The target was the ribosomal protein S18 acetylase RimI from Wenxinia.

Target sequence: MTSAPRIRPATVADLPAIVRLNVESWRATYRPILPAAFFGARVEEMLAAKWARLPDPGFILLAGDGDRPDGFLAQARGRGTRGGLDLPQPFISAFHVRPDRKGRGIGRALFAALVRRLRDAGEDGVWLEVADGNPGARAAYAALGGTEIAPFDDAIDGHALAARRVIWRWRKKSAENAPGSLDLPPRKP

Starting minibinder sequence: MEPGKTRILKNPEKNISIAVSAFEDEDGKINYLVMLIGGNGRAEIVFVRDEKLKEELKKILEIKDPKERFEKALELFEKVKELQEKKR

Modelled complex:
Amino acid sequence: MTSAPRIRPATVADLPAIVRLNVESWRATYRPILPAAFFGARVEEMLAAKWARLPDPGFILLAGDGDRPDGFLAQARGRGTRGGLDLPQPFISAFHVRPDRKGRGIGRALFAALVRRLRDAGEDGVWLEVADGNPGARAAYAALGGTEIAPFDDAIDGHALAARRVIWRWRKKSAENAPGSLDLPPRKP
Amino acid sequence: MEPGKTRILKNPEKNISIAVSAFEDEDGKINYLVMLIGGNGRAEIVFVRDEKLKEELKKILEIKDPKERFEKALELFEKVKELQEKKR
């Protein structure tokens, strides 16, 4: 039990810890990619603005206690990319493990808890965006079974960077959709 | 207050709270994230980085009467919020 991470939904009281963790994670990850000036007050203000509210609709899952969480995962609804990509509605807007707590299965536990909640809600997938310059995260997402799709140009605080999307899809229970389960003719395109 | 710690100030008569969280910046300086948590689950966040306002916050946190402490913390929150909105 003590070796397995505890996963719980966050409340608004957890938001200061989420801001701190997100800032620490971005300082550790994006320093080679973004200008040094970004990592002063600017990153703090951007991430505090992001976390001034819980996602609505959506939720945040936390691993660990409220003062010093080991990681968090925020799920929101993606707006979809009109004109091309077939993306599921659930969108991971943030997914971070404290740098000194990596390699302990925390990210896998957060992701498994997310997938369970999404399947229970009748969803069939989830996606996120990741910078090309973050090979550690890309490897972790691949290990979770994610599929990378074509790169796109992104920006953080006006600074361009290459990025890509990672998609997960899973099958719903097939009993309701089995061929011949209805006494009606198949729908035409 | 040490970095990574959060102190919660509760209003005993209303379902609102103020969280004060110590934040170490890139240069090791301690600043404070202050969050007003409403009874409806919505929150507002400000940063206290100005040295004069940080000293004021530290004095507020030492107030022994919980009601007075909360009221003074709320006053500081509103002052900082107003200052930050002017900077846009």

All structures and effects on binding described here were computed, not measured.

Trial 1 made the change F23Q on the binder's second strand, where the phenylalanine lay against target R20 and E44. Predicted binding was much weaker, and the starting design remained the current lead. Q23 still reached R20 but no longer E44, while binder E26 gained a salt bridge to target R27. A polar amide was probably a poor substitute for a hydrophobic ring against the aliphatic stems of these charged side chains.

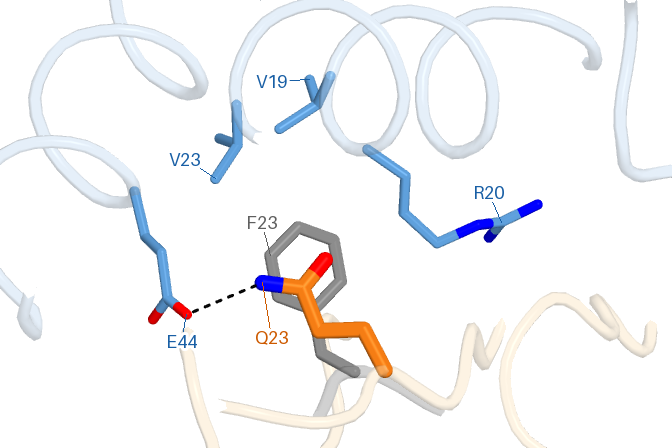
F23Q beside target V19, R20, V23 and E44, with the old side chain in gray, the new one in orange and target residues in blue. In every panel, a dashed line is a polar contact in that particular model; the text counts only contacts that most of the models share.

Trial 2 combined F23R, removing the same ring, with A43V on the fourth strand, where the alanine only grazed target A52 and R53. The result was a large predicted loss, and both changes were dropped. The variant could not be placed reliably on the target, so its contacts were unknown. A positive charge near target R20 may have been unfavorable, but the valine could also have been responsible.

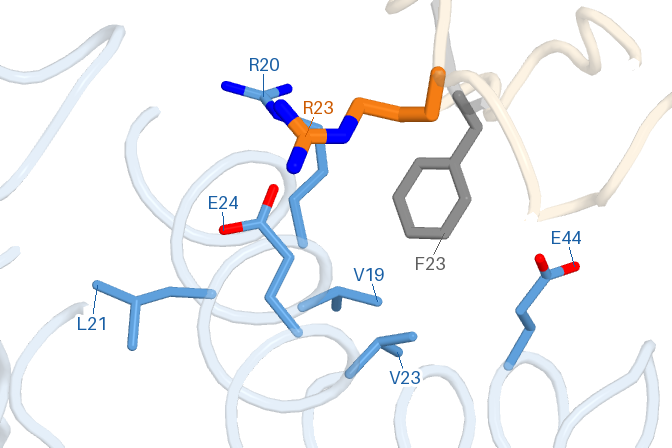
F23R, laid onto the earlier design's pose, with target V19, R20, L21, V23, E24 and E44.

Trial 3 tested I8R at a first-strand position that had no consistent contact with the target. This change was predicted to strengthen binding, and the variant became the current lead. R8 formed a hydrogen bond to the backbone of target A13 and a salt bridge with target D67. Its long, positively charged side chain apparently reached polar partners that isoleucine could not use.

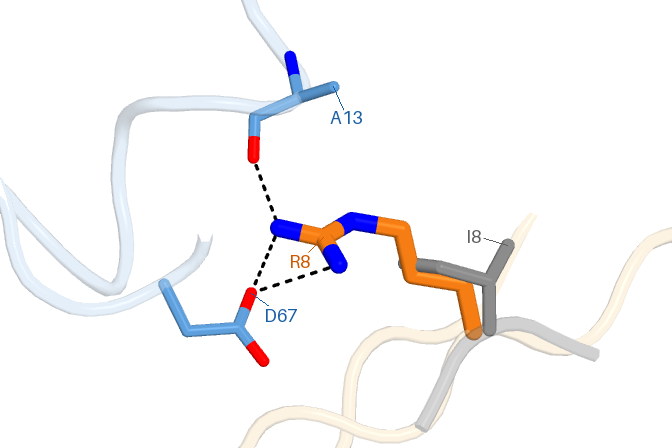
I8R with target A13 and D67.

Trial 4 paired A22P on the second strand with Q84N on the second helix. The alanine had only brushed target R20, and the glutamine had no regular target contact. Together they gave a predicted gain, and both were carried forward. The backbone of P22 hydrogen-bonded to R20, while N84 still had no lasting partner. Binder T6 also gained a hydrogen bond to target D67, and binder R8 settled against target A13. Proline may have held the backbone in a shape suited to R20, though neither change was tested alone.

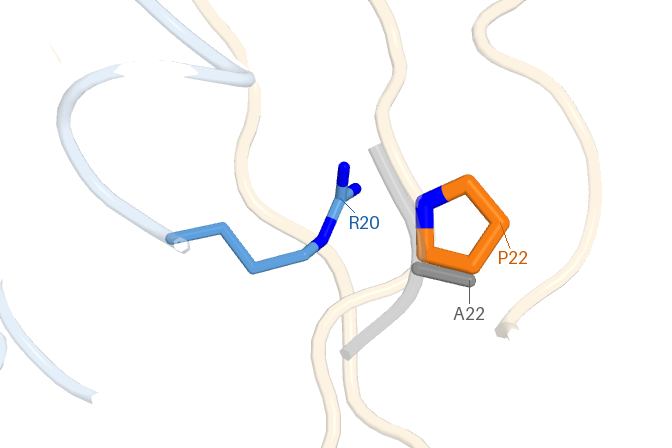
A22P with target R20.

Trial 5 introduced M1D and P22W. The binder's terminal methionine had no persistent target contact, whereas the proline supplied the backbone hydrogen bond to target R20. The pair was expected to hurt binding and was not kept. W22 barely reached R20 and lacked that bond, and D1 found no stable partner. Losing proline's backbone restraint was a plausible cause, although the added negative charge could have contributed.

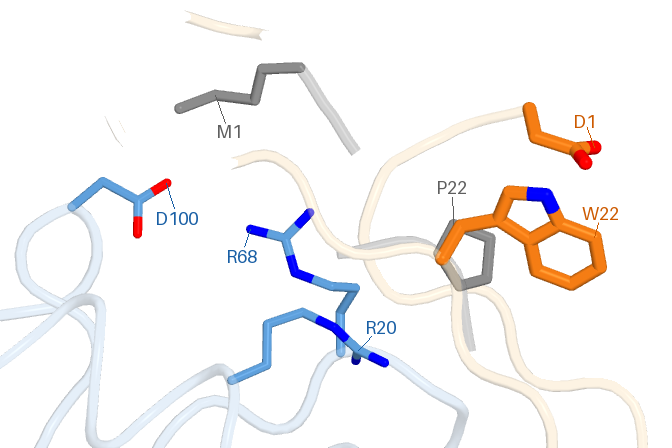
P22W and M1D with target R20, R68 and D100.

In trial 6, the changes were L33F and R42H. The third-strand leucine rested on target P16 and V19, and the fourth-strand arginine sat near the like charge of target R53. Predicted binding was weaker, so the current lead stayed in place. F33 kept the leucine's partners and added target R20, and H42 lay against R53. Binder F23, however, lost target V19 and V23, and binder S21 lost its hydrogen bond to R20. New contacts from binder G4, E24 and I45 evidently did not compensate. The larger ring may have crowded F23, but its effect could not be separated from the histidine's.

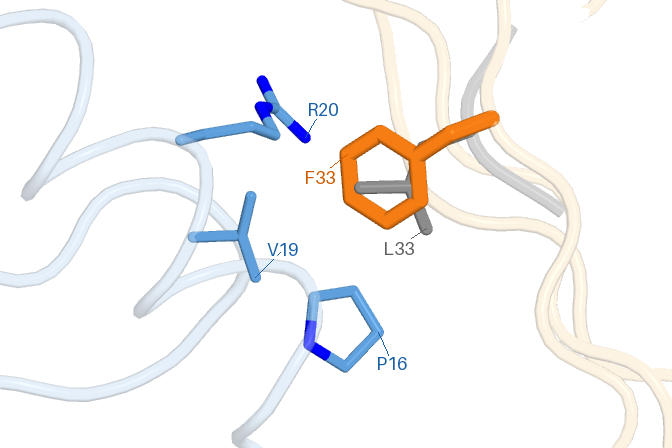
L33F with target P16, V19 and R20.

Trial 7 made the change D25N at a second-strand residue on the fringe of target R27 and E44. Predicted binding was essentially unchanged, and the aspartate was retained. N25 was equally peripheral. The neighboring binder E26 gave up a hydrogen bond to the backbone of target G40 and gained a salt bridge with R27, while coming near the like charge of E44. These shifts may have balanced out.

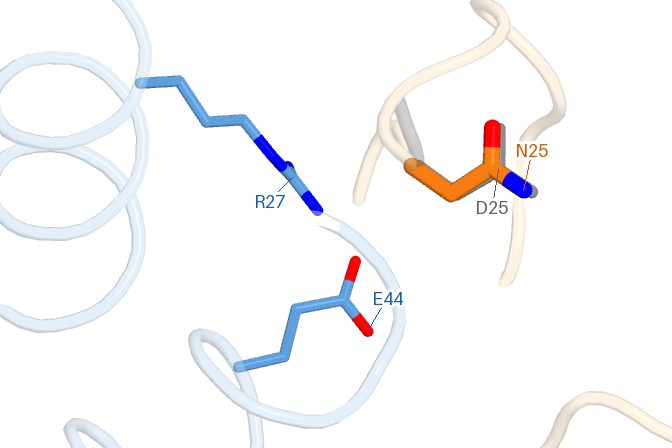
D25N with target R27 and E44.

Trial 8 tried M1S, replacing the terminal residue that had no settled contact with the target. It was expected neither to help nor to hurt, and was set aside. S1 also found no partner, suggesting that the terminus contributed little. Binder E26 again lost its bond to target G40, a distant shift that the contacts did not explain.

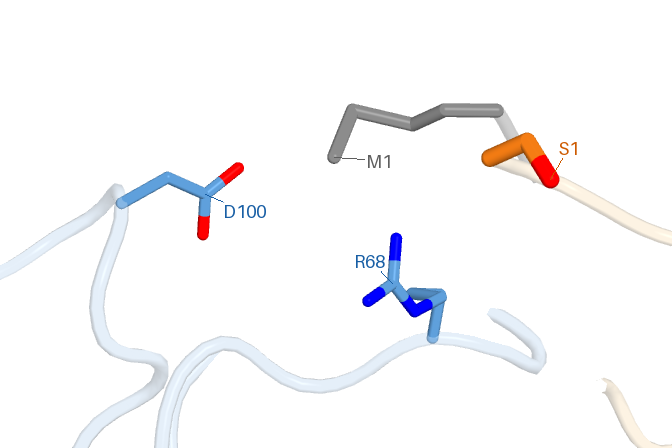
M1S with target R68 and D100.

Trial 9 returned to the aspartate that skimmed target R27 and E44, this time with D25S. There was no clear predicted effect, and the current lead was unchanged. S25 made the same marginal contacts, and the bond from binder E26 to target G40 was absent once more. With both asparagine and serine tolerated, the charge at position 25 seemed dispensable.

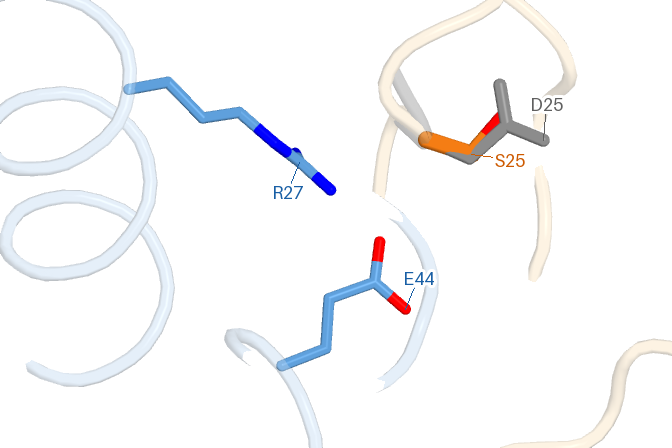
D25S with target R27 and E44.

Trial 10 tested F47L on the fourth strand, where the ring covered target E44, E45 and A48. The change was predicted to impair binding severely and was discarded. L47 still met both glutamates but no longer reached A48. Binder P22 lost its backbone bond to target R20, and binder I45 replaced A43 against target A52. Hydrophobicity alone did not appear sufficient here: the broad ring probably filled the space along this target helix and helped seat the whole sheet.

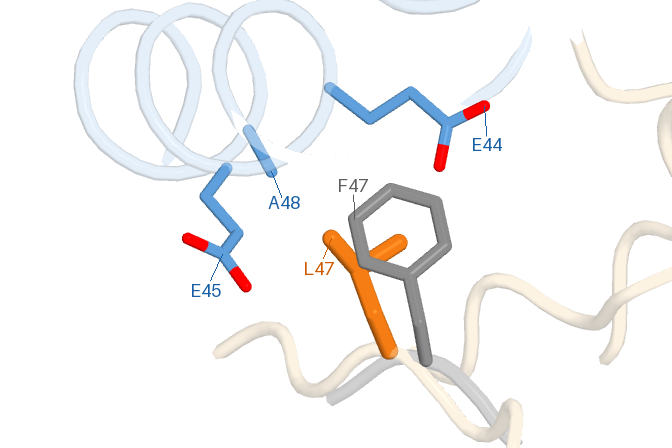
F47L with target E44, E45 and A48.

Trial 11 brought together G4Y in the binder's N-terminal loop and I45P on the fourth strand. In the current lead, the glycine had no dependable target contact and the isoleucine touched target A48. The combination was predicted to improve binding and became the new current lead. Y4 lay against target R20 and R68, P45 kept the contact with A48, and binder T6 lost a hydrogen bond to target D67. Aromatic rings associate well with arginine, making the tyrosine a plausible source of the gain, but the proline may have shared in it.

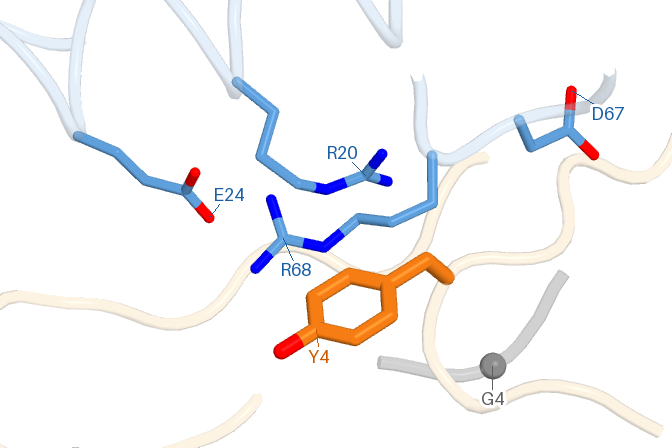
G4Y, with the old binder laid onto the new pose, beside target R20, E24, D67 and R68.

Trial 12 combined F23I and E26D. The phenylalanine by then contacted target V19, R20, V23 and E44, while the loop glutamate lay along target R27 and F39 and hydrogen-bonded to the backbone of G40. Predicted binding stayed about the same, and neither change was adopted. I23 kept R20 and E44 but lost the valines. D26 stayed against R27 and F39 and exchanged the G40 bond for salt bridges with target R27 and R31, and binder Y4 added a backbone bond to R20. Isoleucine probably preserved nonpolar contact that glutamine and arginine could not, though the new polar bonds may have masked a cost.

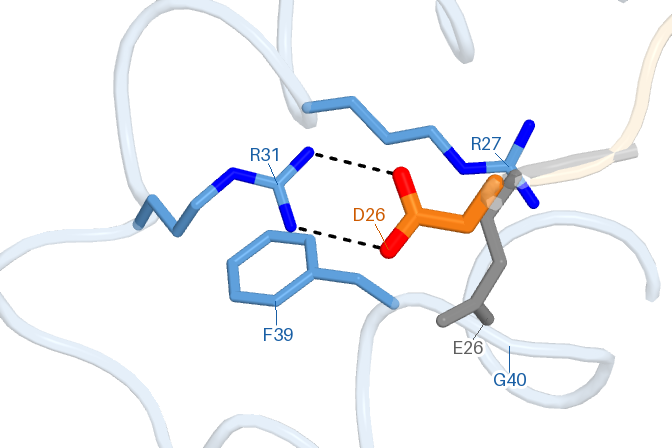
E26D with target R27, R31, F39 and G40.

Trial 13 made the change E71D on the binder's second helix, where the glutamate did not engage the target. The prediction showed no appreciable difference, and the glutamate stayed. D71 made no contact either, as might be expected of a conservative change away from the interface.

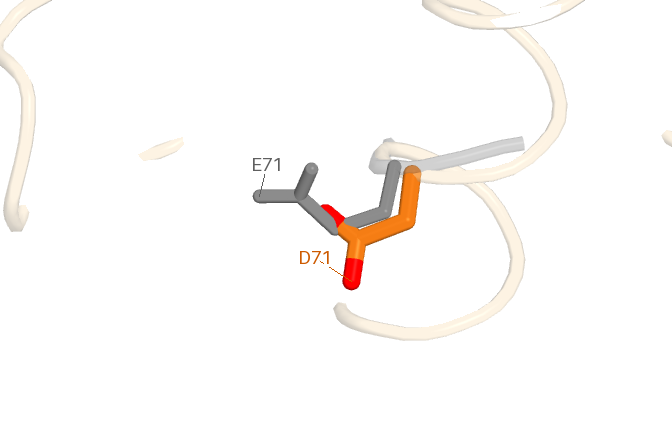
E71D, with no target residue near enough to be drawn.

Trial 14 tried A19L at a second-strand position that lightly touched target P16. This was predicted to be roughly neutral and was not carried forward. L19 nestled against target A13 and P16, and binder S21 also met P16, but binder R8 lost both its hydrogen bond to A13 and its salt bridge with target D67. The leucine appeared to compete with R8 for space, trading polar contacts for nonpolar ones.

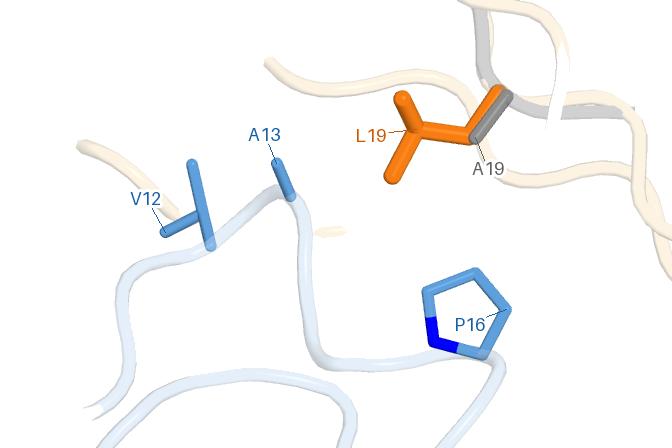
A19L with target V12, A13 and P16.

Trial 15 paired D25N, at the edge of target R27 and E44, with R49K. The loop arginine rested on target A41 and formed salt bridges with E44 and E45. Predicted binding was little changed, and the current lead was kept. N25 remained marginal, K49 held only the bridge to E44, and binder F47 lost contact with E45. A positive charge paired with E44 may have been enough here.

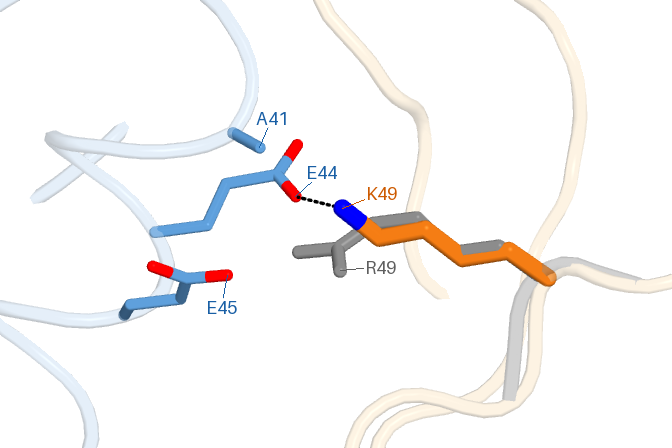
R49K with target A41, E44 and E45.

The best design overall was that of trial 11, carrying G4Y, I8R, A22P, I45P and Q84N. Its interface was modelled with confidence, and its predicted binding was much stronger than that of the starting design.

Final sequence: MEPYKTRRLKNPEKNISIAVSPFEDEDGKINYLVMLIGGNGRAEPVFVRDEKLKEELKKILEIKDPKERFEKALELFEKVKELNEKKR

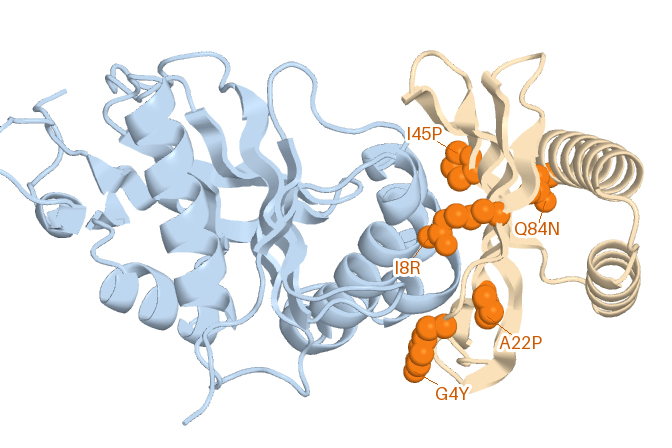
The final complex, with the target in pale blue, the binder in pale orange and side chains that differ from the start as orange spheres.

The predictions favored a hydrophobic sheet laid across the target helices bearing R20 and E44. Binder position 47 was best served by phenylalanine over target E44, E45 and A48. Position 23 called for a nonpolar side chain against target R20 and E44, either phenylalanine or, at least alongside E26D, isoleucine. Binder L33, M35 and I37 covered target V12, L15, P16 and V19, although M35 and I37 were never varied.

Around this core, the predictions favored arginine at binder position 8, reaching target A13 and D67. They also supported proline at 22 and tyrosine at 4, both engaging target R20, though each arrived with a second change. An acidic residue at 26 near target R27 and a basic one at 49 near target E44 were compatible with the interface, but dispensing with those charges was not tested. Positions 1, 25 and 71 tolerated the substitutions tried singly.

The clearest things to avoid, by prediction, were glutamine at binder position 23 and leucine at 47. Arginine at 23, tryptophan at 22 and phenylalanine at 33 were also suspect, with the caveat that each was tested only as part of a pair.